A tryptophan set in a strand, among isoleucines and a methionine, is the most distinctive residue of this site on an ADP-ribosyl cyclase/cyclic ADP-ribose hydrolase from the fabid plants. The binder is a nanobody, and both chains are numbered sequentially, without an antibody numbering scheme. All structures and effects on binding described here are computed, not measured.

Target sequence: MAINEEATPSPSSSRPWKYHVFLSFRGEDTRNNFTGHLCRALRQKGINTFMDDELRRGEDISTALLQAIEESKISIIVFSEDYASSKWCLDELVKILDCKKSFEQMVWPVFYKVDPSDIRNYRASFGKALANHECKFKDNMEKVQIWKAALKEAANLSGWPLLDEYFSIHPL

Starting nanobody: QVQLVESGGGLVQAGGSLRLSCAASGFTDEILVMAWYRQAPGKEREWVAAILLFDVLIKYADSVKGRFTISRDNAKNTVYLQMNSLKPEDTAVYYCYVYDDGHYWGQGTQVTVSA

Predicted structure:
């Protein structure tokens, strides 16, 4: 007769992966500061990290980029002032949240010099960016609504708001 | 088989200190995310502290900043929570959490802080 049962964690996912970390970020805002330093710190620890904002050329997100998101264990989203101004960042965000649901991928929002409440409530730079998208994509407002929902969902995740006084990267 | 074993809980007076430990075993890959959560009676489980990507990203809930310190020993796959200046409000069951291709929880260790 069983008298003690330890709660057993769920079995590990067996989906194929290629990267430990996928970094979603606005290159204009953070490539040469926070995200660049984060990527270097990760790689110095042997963490296989995808960081490539140069593949965001053309009208559609590349198949290679979508595949990199799917093949990552953790997606880190670096929200910054101009993140939502980029259609490509918003398309990445939607894909990352799909992978979270479909593959139990860990998603880790980082709020770099932005307030999560401004993302949730479409204020400040996020409000301006969404208003511009509403004007530009008036023939496809469903897509803009998907982007808005994704922003709100990501801002409500258990994440780590990073303010200047709380930011920490530990080099070797 | 994956196993998380917490230890270090107990009864302590307000202003005191405790050190929690969680030893992780049975993982085949590098453990990338380790954290502590807590659950007080009648409340939802809440995040306390996390250490990500070995020690590259460390973060605390506002309620514990300056009082609690998370750390890990990578060779032992063990995460620690040093809890200083404890308050009655810190009374809870503390849970170890690990992410590695899935979400894993320990059984919990009771921390009780008396006035």
């Amino acid at each position: 007769m069983a008298i003690n049962e330890e709660a057993t964690p769920s079995p590990s996912s067996s989906r194929p992966w290629k990267y430990h970390v996928f970094l979603s970020f606005r290159g204009e805002d953070t490539r040469n500061n926070f995200t660049g330093h984060l990527c270097r710190a990760l790689r110095q620890k042997g963490i296989n990290t995808f960081m490539d904002d140069e593949l965001r050329r053309g009208e559609d997100i590349s198949t290679a980029l979508l595949q990199a998101i799917e093949e990552s264990k953790i997606s880190i989203i670096v929200f910054s002032e101009d993140y939502a101004s980029s259609k490509w960042c918003l398309d990445e965000l939607v894909k990352i949240l799909d992978c979270k649901k479909s593959f139990e991928q860990m998603v880790w929002p980082v709020f770099y010099k932005v307030d999560p409440s401004d993302i949730r409530n479409y204020r400040a730079s996020f409000g301006k960016a969404l208003a511009n998208h509403e004007c530009k994509f008036k023939d496809n407002m469903e897509k803009v609504q998907i982007w808005k929902a994704a922003l709100k969902e990501a801002a409500n995740l258990s994440g780590w708001p990073l303010l200047d006084e709380y930011f920490s990267i530990h080099p070797l | 088989q994956v196993q998380l074993v917490e230890s270090g809980g107990g009864l302590v007076q307000a202003g005191g200190s405790l050190r929690l430990s969680c030893a992780a075993s049975g993982f085949t890959d590098e453990i990338l995310v380790m954290a502590w959560y807590r659950q007080a009676p009648g409340k939802e489980r809440e995040w306390v502290a996390a250490i990500l990507l070995f020690d590259v990203l460390i973060k605390y809930a506002d309620s514990v900043k300056g009082r609690f310190t998370i750390s890990r020993d990578n060779a032992k796959n063990t995460v620690y929570l040093q809890m200083n200046s404890l308050k009655p409000e810190d009374t809870a069951v503390y849970y170890c959490y690990v992410y590695d291709d899935g979400h894993y929880w320990g059984q919990g260790t009771q921390v009780t802080v008396s006035a």

That tryptophan is the target's Trp108, and the nanobody meets it with Leu52. CDR2 also covers a helix bearing the target's Leu38, Ala41, Leu42 and Lys45, while framework Trp47 rests against the target's Trp160. CDR3 lies over the target's Met106, and aspartates from CDR1 and CDR3 pair with its Lys73. Each variant is compared with the baseline, the best design so far.

For F54E, predicted affinity shows no real departure from the baseline. In CDR2, Phe54 lies against the target's Lys45 and Ile47, whereas glutamate keeps only Lys45. The nanobody shifts and finds contacts elsewhere, which may offset the loss.

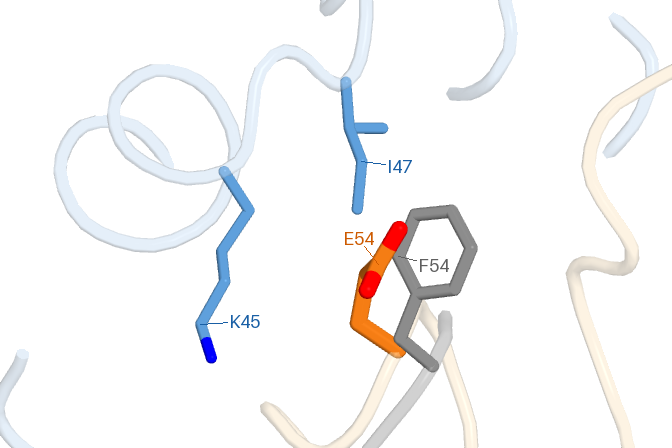
F54E beside Lys45 and Ile47, with the old side chain gray, the new one orange and target residues blue. These views use one predicted model apiece and draw its polar contacts as dashes; the text goes by what most predictions agree on, which may be fewer bonds.

If H103S is introduced, the prediction is essentially no change. His103 in CDR3 only grazes the target's Glu104, and after a shift in pose the serine just brushes Ala7 and Thr8. Neither seems to contribute much.

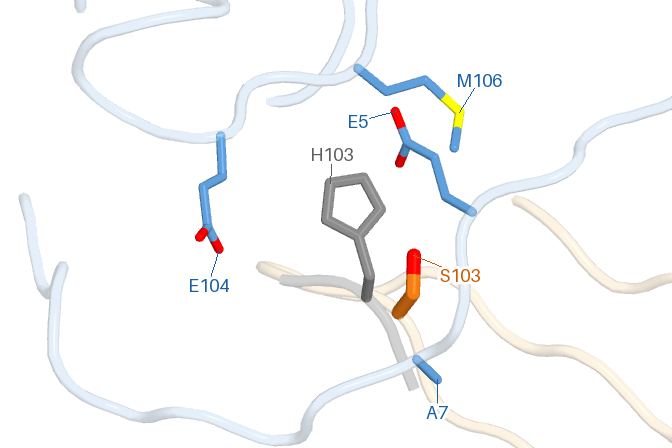
H103S with the target's Glu5, Ala7, Glu104 and Met106.

With D29S, the modelled complex is about as stable as before. This CDR1 position trades its salt bridge to the target's Lys73 for a hydrogen bond to the same residue. The pose adjusts, and a neutral polar partner apparently suffices.

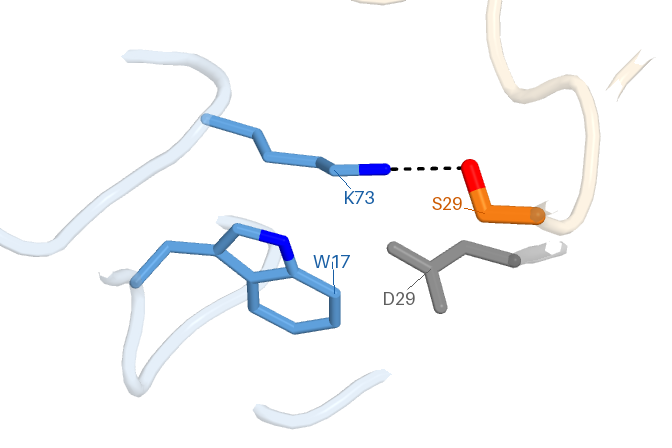
D29S with the target's Trp17 and Lys73.

Predicted affinity also stays level with L32S+K59N. The nanobody's Leu32 sits against the target's His20 and Ile74; serine keeps the Ile74 contact and hydrogen-bonds to the histidine. Asn59 gives up the contact Lys59 makes with Trp160, and the pose shifts. The starting design remains the baseline.

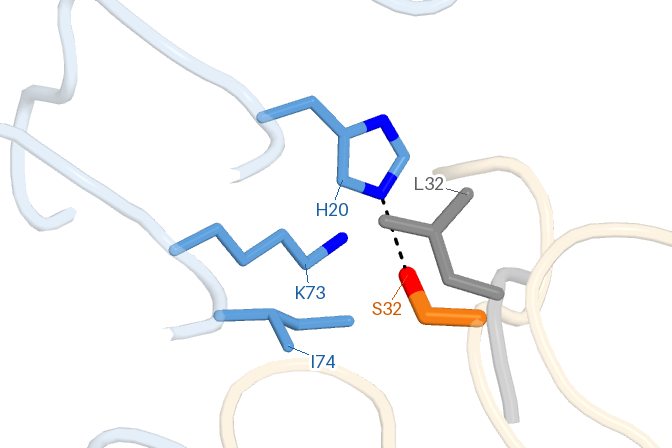
L32S with the target's His20, Lys73 and Ile74.

If L53G is introduced, predicted binding improves greatly. That is surprising, because Leu53 in CDR2 nestles against the target's Val21, Leu42 and Ile47, while glycine scarcely reaches Lys45 and Ile47. But the nanobody resettles, bringing its Leu32 to Lys73, Val33 to Trp108 and Leu52 to Ile76. Probably the leucine props the surfaces apart, or glycine allows a more suitable loop conformation. This variant becomes the baseline.

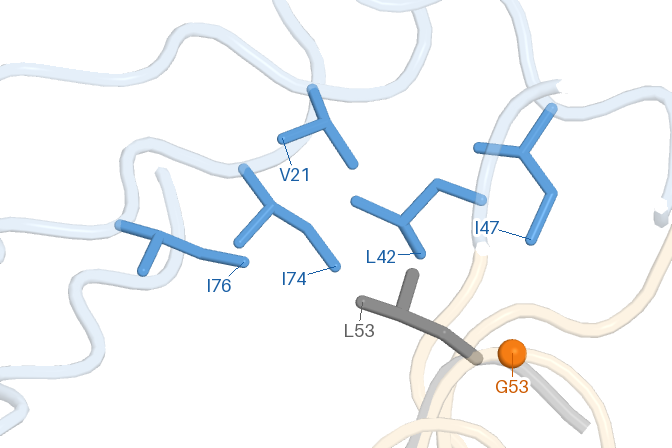
L53G with the target's Val21, Leu42, Ile47, Ile74 and Ile76.

Once the nanobody acquires E30I+Y97F+G102R, the modelled complex is more stable. Glu30 has no steady partner, but isoleucine finds the target's Ile47, a natural hydrophobic match. Phe97 meets Met106 as the tyrosine does, Arg102 skims the target's Ser10 to Ser12, and the nanobody's Tyr60 reaches Tyr166. The replacements cannot be credited separately, and all three are carried forward.

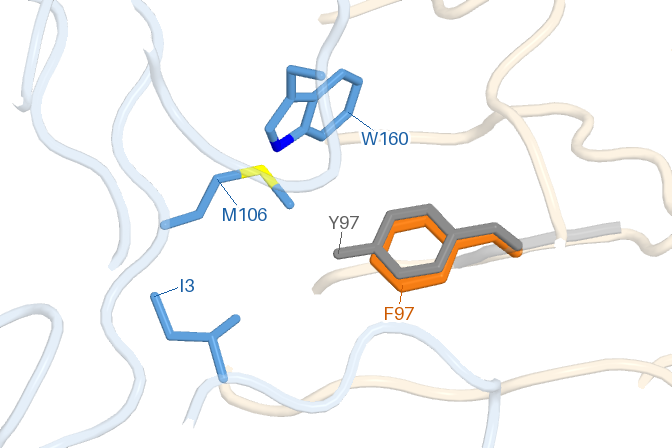
Y97F with the target's Ile3, Met106 and Trp160.

For D55G+F97Y, computed affinity is about unchanged, so the baseline stands. Glycine abandons the salt bridge between Asp55 and the target's Lys45, and either ring at 97 contacts Met106. Unless the effects cancel in the shifted pose, neither that salt bridge nor the hydroxyl matters much.

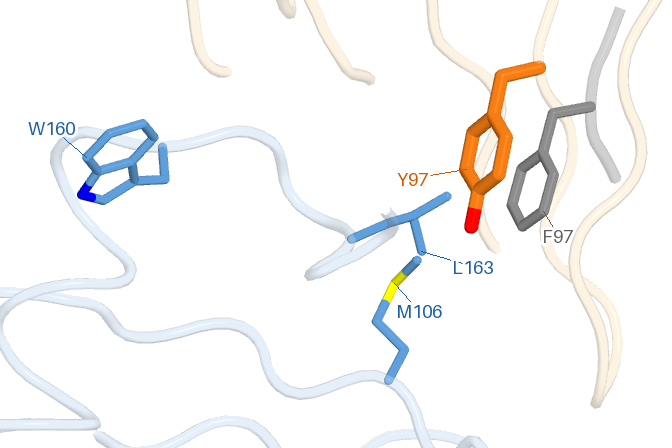
F97Y with the target's Met106, Trp160 and Leu163.

If Y99S is introduced, predicted binding is impaired. Tyr99 in CDR3 hydrogen-bonds to the target's backbone at Lys73 and Met106 and lies against both residues and Ile74. Serine retains only a contact with Met106, and the pose moves, drawing the nanobody's Val33 off Met106 and Lys59 off Trp108. A hydroxyl on so short a side chain seems no substitute for the ring and its reach.

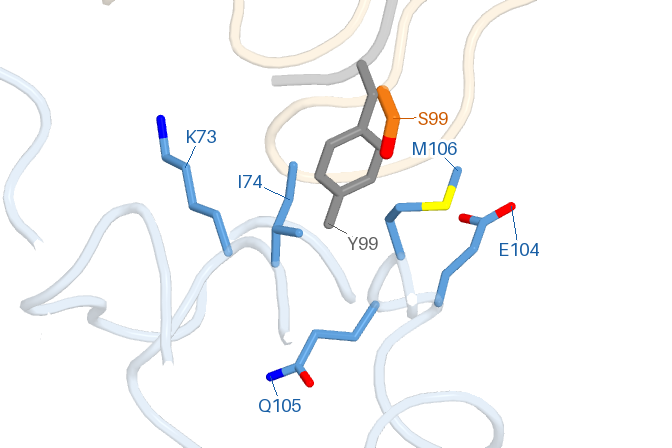
Y99S with the target's Lys73, Ile74, Glu104, Gln105 and Met106.

With K59F+Y99I+D100W, the complex is predicted to be far less stable. Phe59 meets the target's Trp108 as the lysine does. Ile99 touches Met106 but loses the tyrosine's hydrogen bonds, and Trp100 exchanges the salt bridge to Lys73 for a backbone hydrogen bond. Losing Tyr99 plausibly contributes, though the cost cannot be divided among the three.

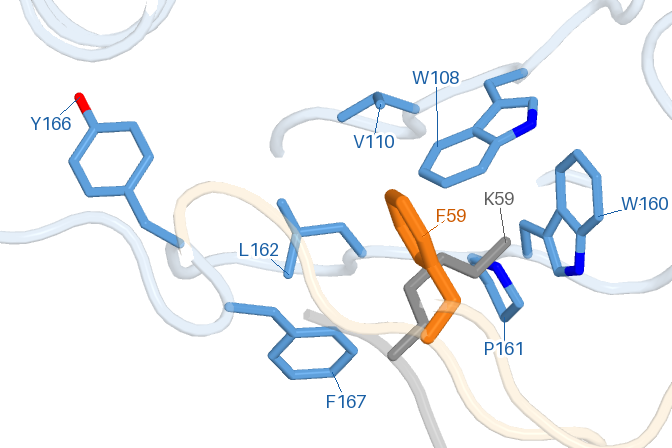
K59F with the target's Trp108, Val110, Trp160, Tyr166 and Phe167.

Predicted affinity declines with D55N+L57I+Y99G. Asn55 loses the salt bridge to the target's Lys45, while Ile57 keeps Leu38 and Trp108 and adds Phe167. Gly99 hardly reaches Met106. Since an earlier variant tolerates losing that salt bridge, the missing tyrosine is the likelier cause.

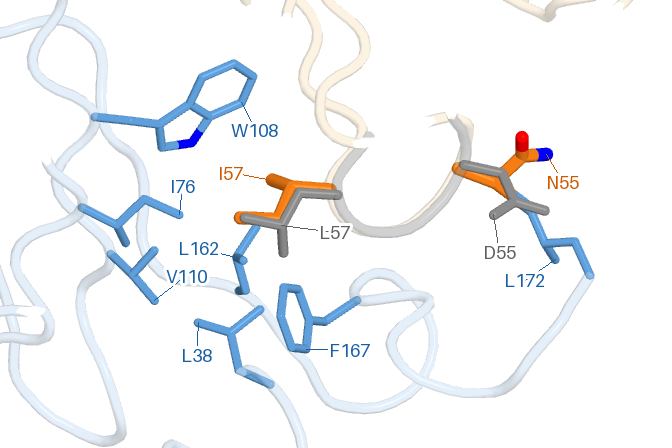
L57I and D55N with the target's Leu38, Ile76, Trp108 and Phe167.

If I30E+G53L+F97Y is introduced, predicted binding suffers badly. All three restore starting residues. Glu30 lets go of the target's Ile47, Tyr97 stays on Met106, and Leu53 returns to Val21, Leu42 and Ile47. As the pose shifts, the nanobody's Asp29 leaves Trp17 and His20, and Leu32 leaves Ile47. This fits the idea that bulk at 53 keeps CDR1 from seating, although the replacements act together here.

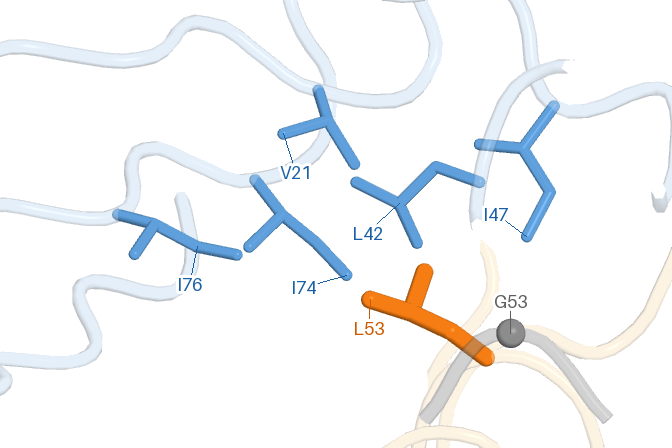
G53L with the target's Val21, Leu42, Ile47, Ile74 and Ile76.

Given A50V+L52F+Y99K, the modelled complex is less stable. Val50 keeps the target's Trp108 but loses Trp160, and Phe52 swaps Ile74 for Leu42. Lys99 touches Met106 and hydrogen-bonds to the backbone of Glu104, without the tyrosine's bonds to Lys73 and Met106. In the altered pose the nanobody's Trp47 and Leu57 also leave the target's tryptophans, so crowding in CDR2 may add to the loss of Tyr99.

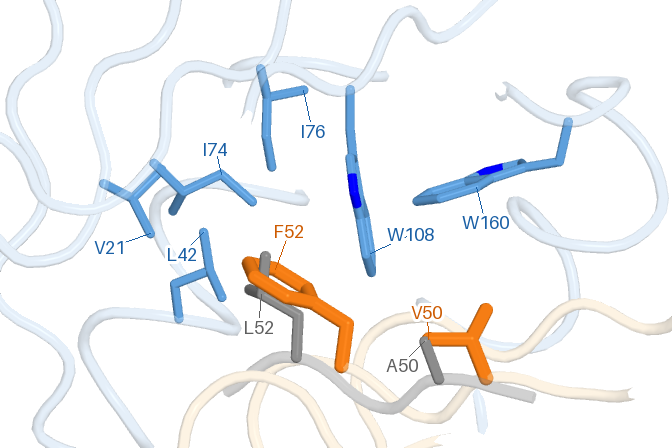
L52F and A50V with the target's Leu42, Ile74, Ile76, Trp108 and Trp160.

H103S, now made on the current baseline, leaves predicted affinity about where it is. The histidine's faint contact with the target's Glu104 disappears and serine finds no steady partner, so there is apparently little to lose.

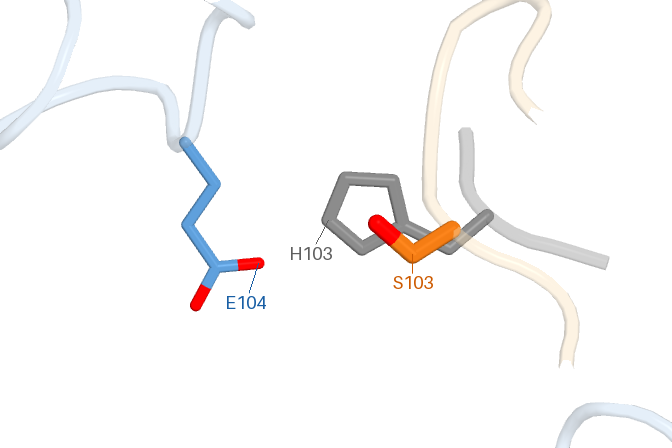
H103S beside the target's Glu104.

If D101G+H103R is introduced, the prediction is improved binding. Gly101 largely withdraws from the target's Lys73, which the aspartate touches, and Arg103 is long enough to hydrogen-bond to the backbone of Glu104. The pose shifts, and the nanobody's Asp100 trades its salt bridge with Lys73 for a backbone hydrogen bond. Added flexibility or the more positive charge of CDR3 could be responsible. Both replacements enter the baseline.

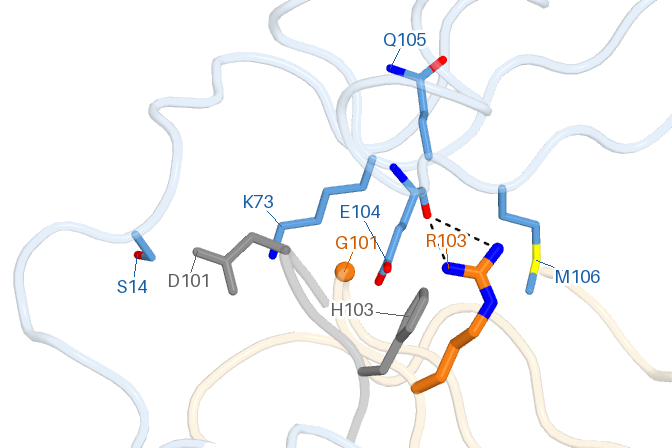
H103R and D101G with the target's Ser14, Lys73, Glu104, Gln105 and Met106.

With R102G+R103S, the complex is predicted to be about as stable as the baseline, which is kept. Position 102 loses its slight contact with the target's Ser10, and 103 its hydrogen bond to Glu104. The arginines thus look dispensable, which argues against charge from Arg103 explaining the preceding gain, though D101G is never tested alone.

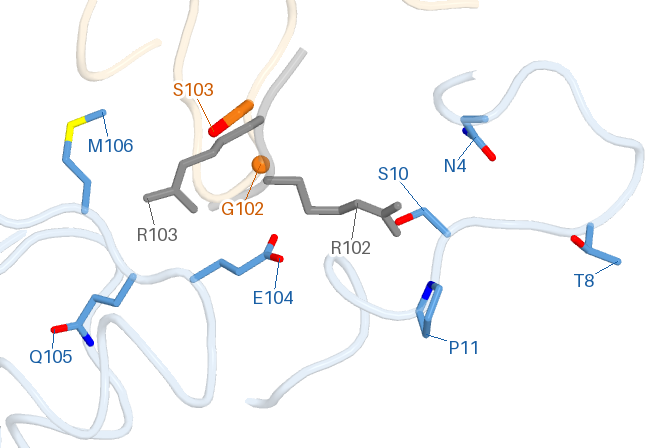
R103S and R102G with the target's Ser10, Pro11, Glu104, Gln105 and Met106.

For L52I+Y99R, computed affinity falls steeply. Leu52 spans the target's Ile74, Ile76 and Trp108, but isoleucine, branching nearer the backbone, reaches only Trp108. Arg99 keeps Met106 without the tyrosine's hydrogen bonds. The pose moves, and the nanobody's Ile30 and Phe97 lose Ile47 and Met106, respectively. Either replacement could be costly.

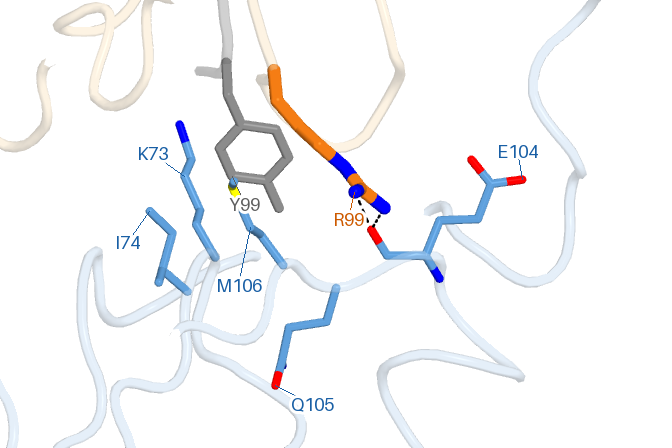
Y99R with the target's Lys73, Ile74, Glu104, Gln105 and Met106.

If D29E+Y104M is introduced, little change in binding is expected. Glu29 preserves the salt bridge to the target's Lys73 but drops the aspartate's contacts with Trp17 and His20. Met104 loses only the tyrosine's glancing contact with Asn4. The pose shifts and the nanobody's Ile30 leaves Ile47; the contacts do not explain why these losses cost so little. The baseline is retained.

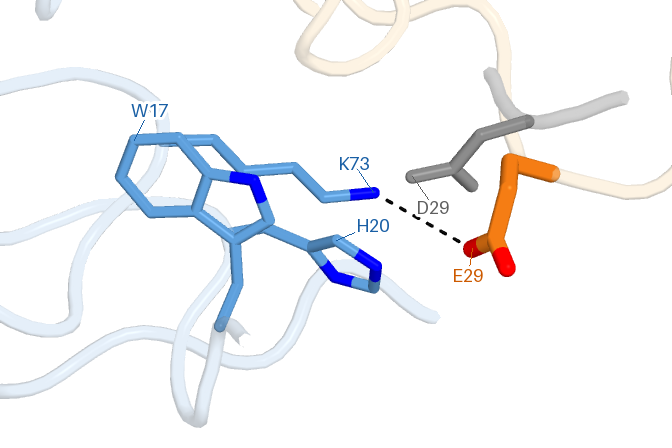
D29E with the target's Trp17, His20 and Lys73.

The best design overall therefore carries E30I+L53G+Y97F+D101G+G102R+H103R. It is predicted to bind far better than the starting nanobody, and its interface is modelled with confidence.

Final nanobody: QVQLVESGGGLVQAGGSLRLSCAASGFTDIILVMAWYRQAPGKEREWVAAILGFDVLIKYADSVKGRFTISRDNAKNTVYLQMNSLKPEDTAVYYCFVYDGRRYWGQGTQVTVSA

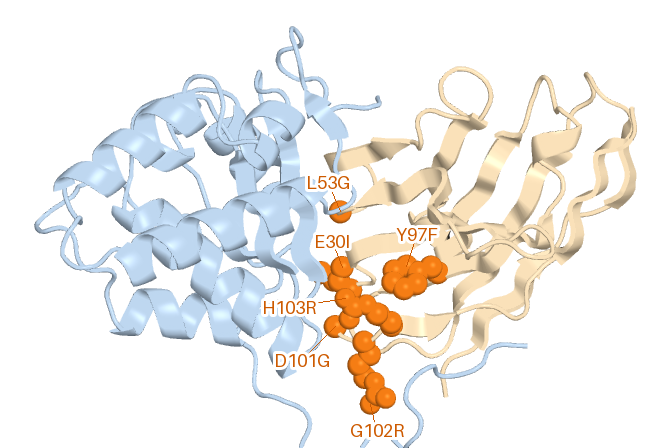
The whole final complex, with the target pale blue, the nanobody pale orange and side chains that differ from the start as orange spheres.

For this target, the predictions favor a close hydrophobic fit over the strands carrying Ile74, Ile76, Met106 and Trp108. The nanobody supplies it with Leu32, Val33, Ala50, Leu52, Leu57 and an aromatic ring at 97, while Trp47 covers the target's Trp160 and Val56 lies along the helix. The clearest preferences are glycine at 53, which appears to let those surfaces close, and tyrosine at 99, which combines a broad ring with hydrogen bonds to the target's backbone. Isoleucine at 30 and glycine at 101 belong to favorable combinations, without separate evidence for either.

The predictions disfavor restoring leucine at 53 or replacing Tyr99: every variant lacking that tyrosine fares worse, whether the substitute is small, aliphatic or basic. Enlarging Ala50 or reshaping Leu52 deserves caution, although both are tested only alongside the loss of Tyr99. Positions 29, 54, 55 and 102 to 104 are more forgiving, and individual salt bridges to the target's Lys45 and Lys73 appear to matter less than letting the hydrophobic surfaces meet with Tyr99 in place.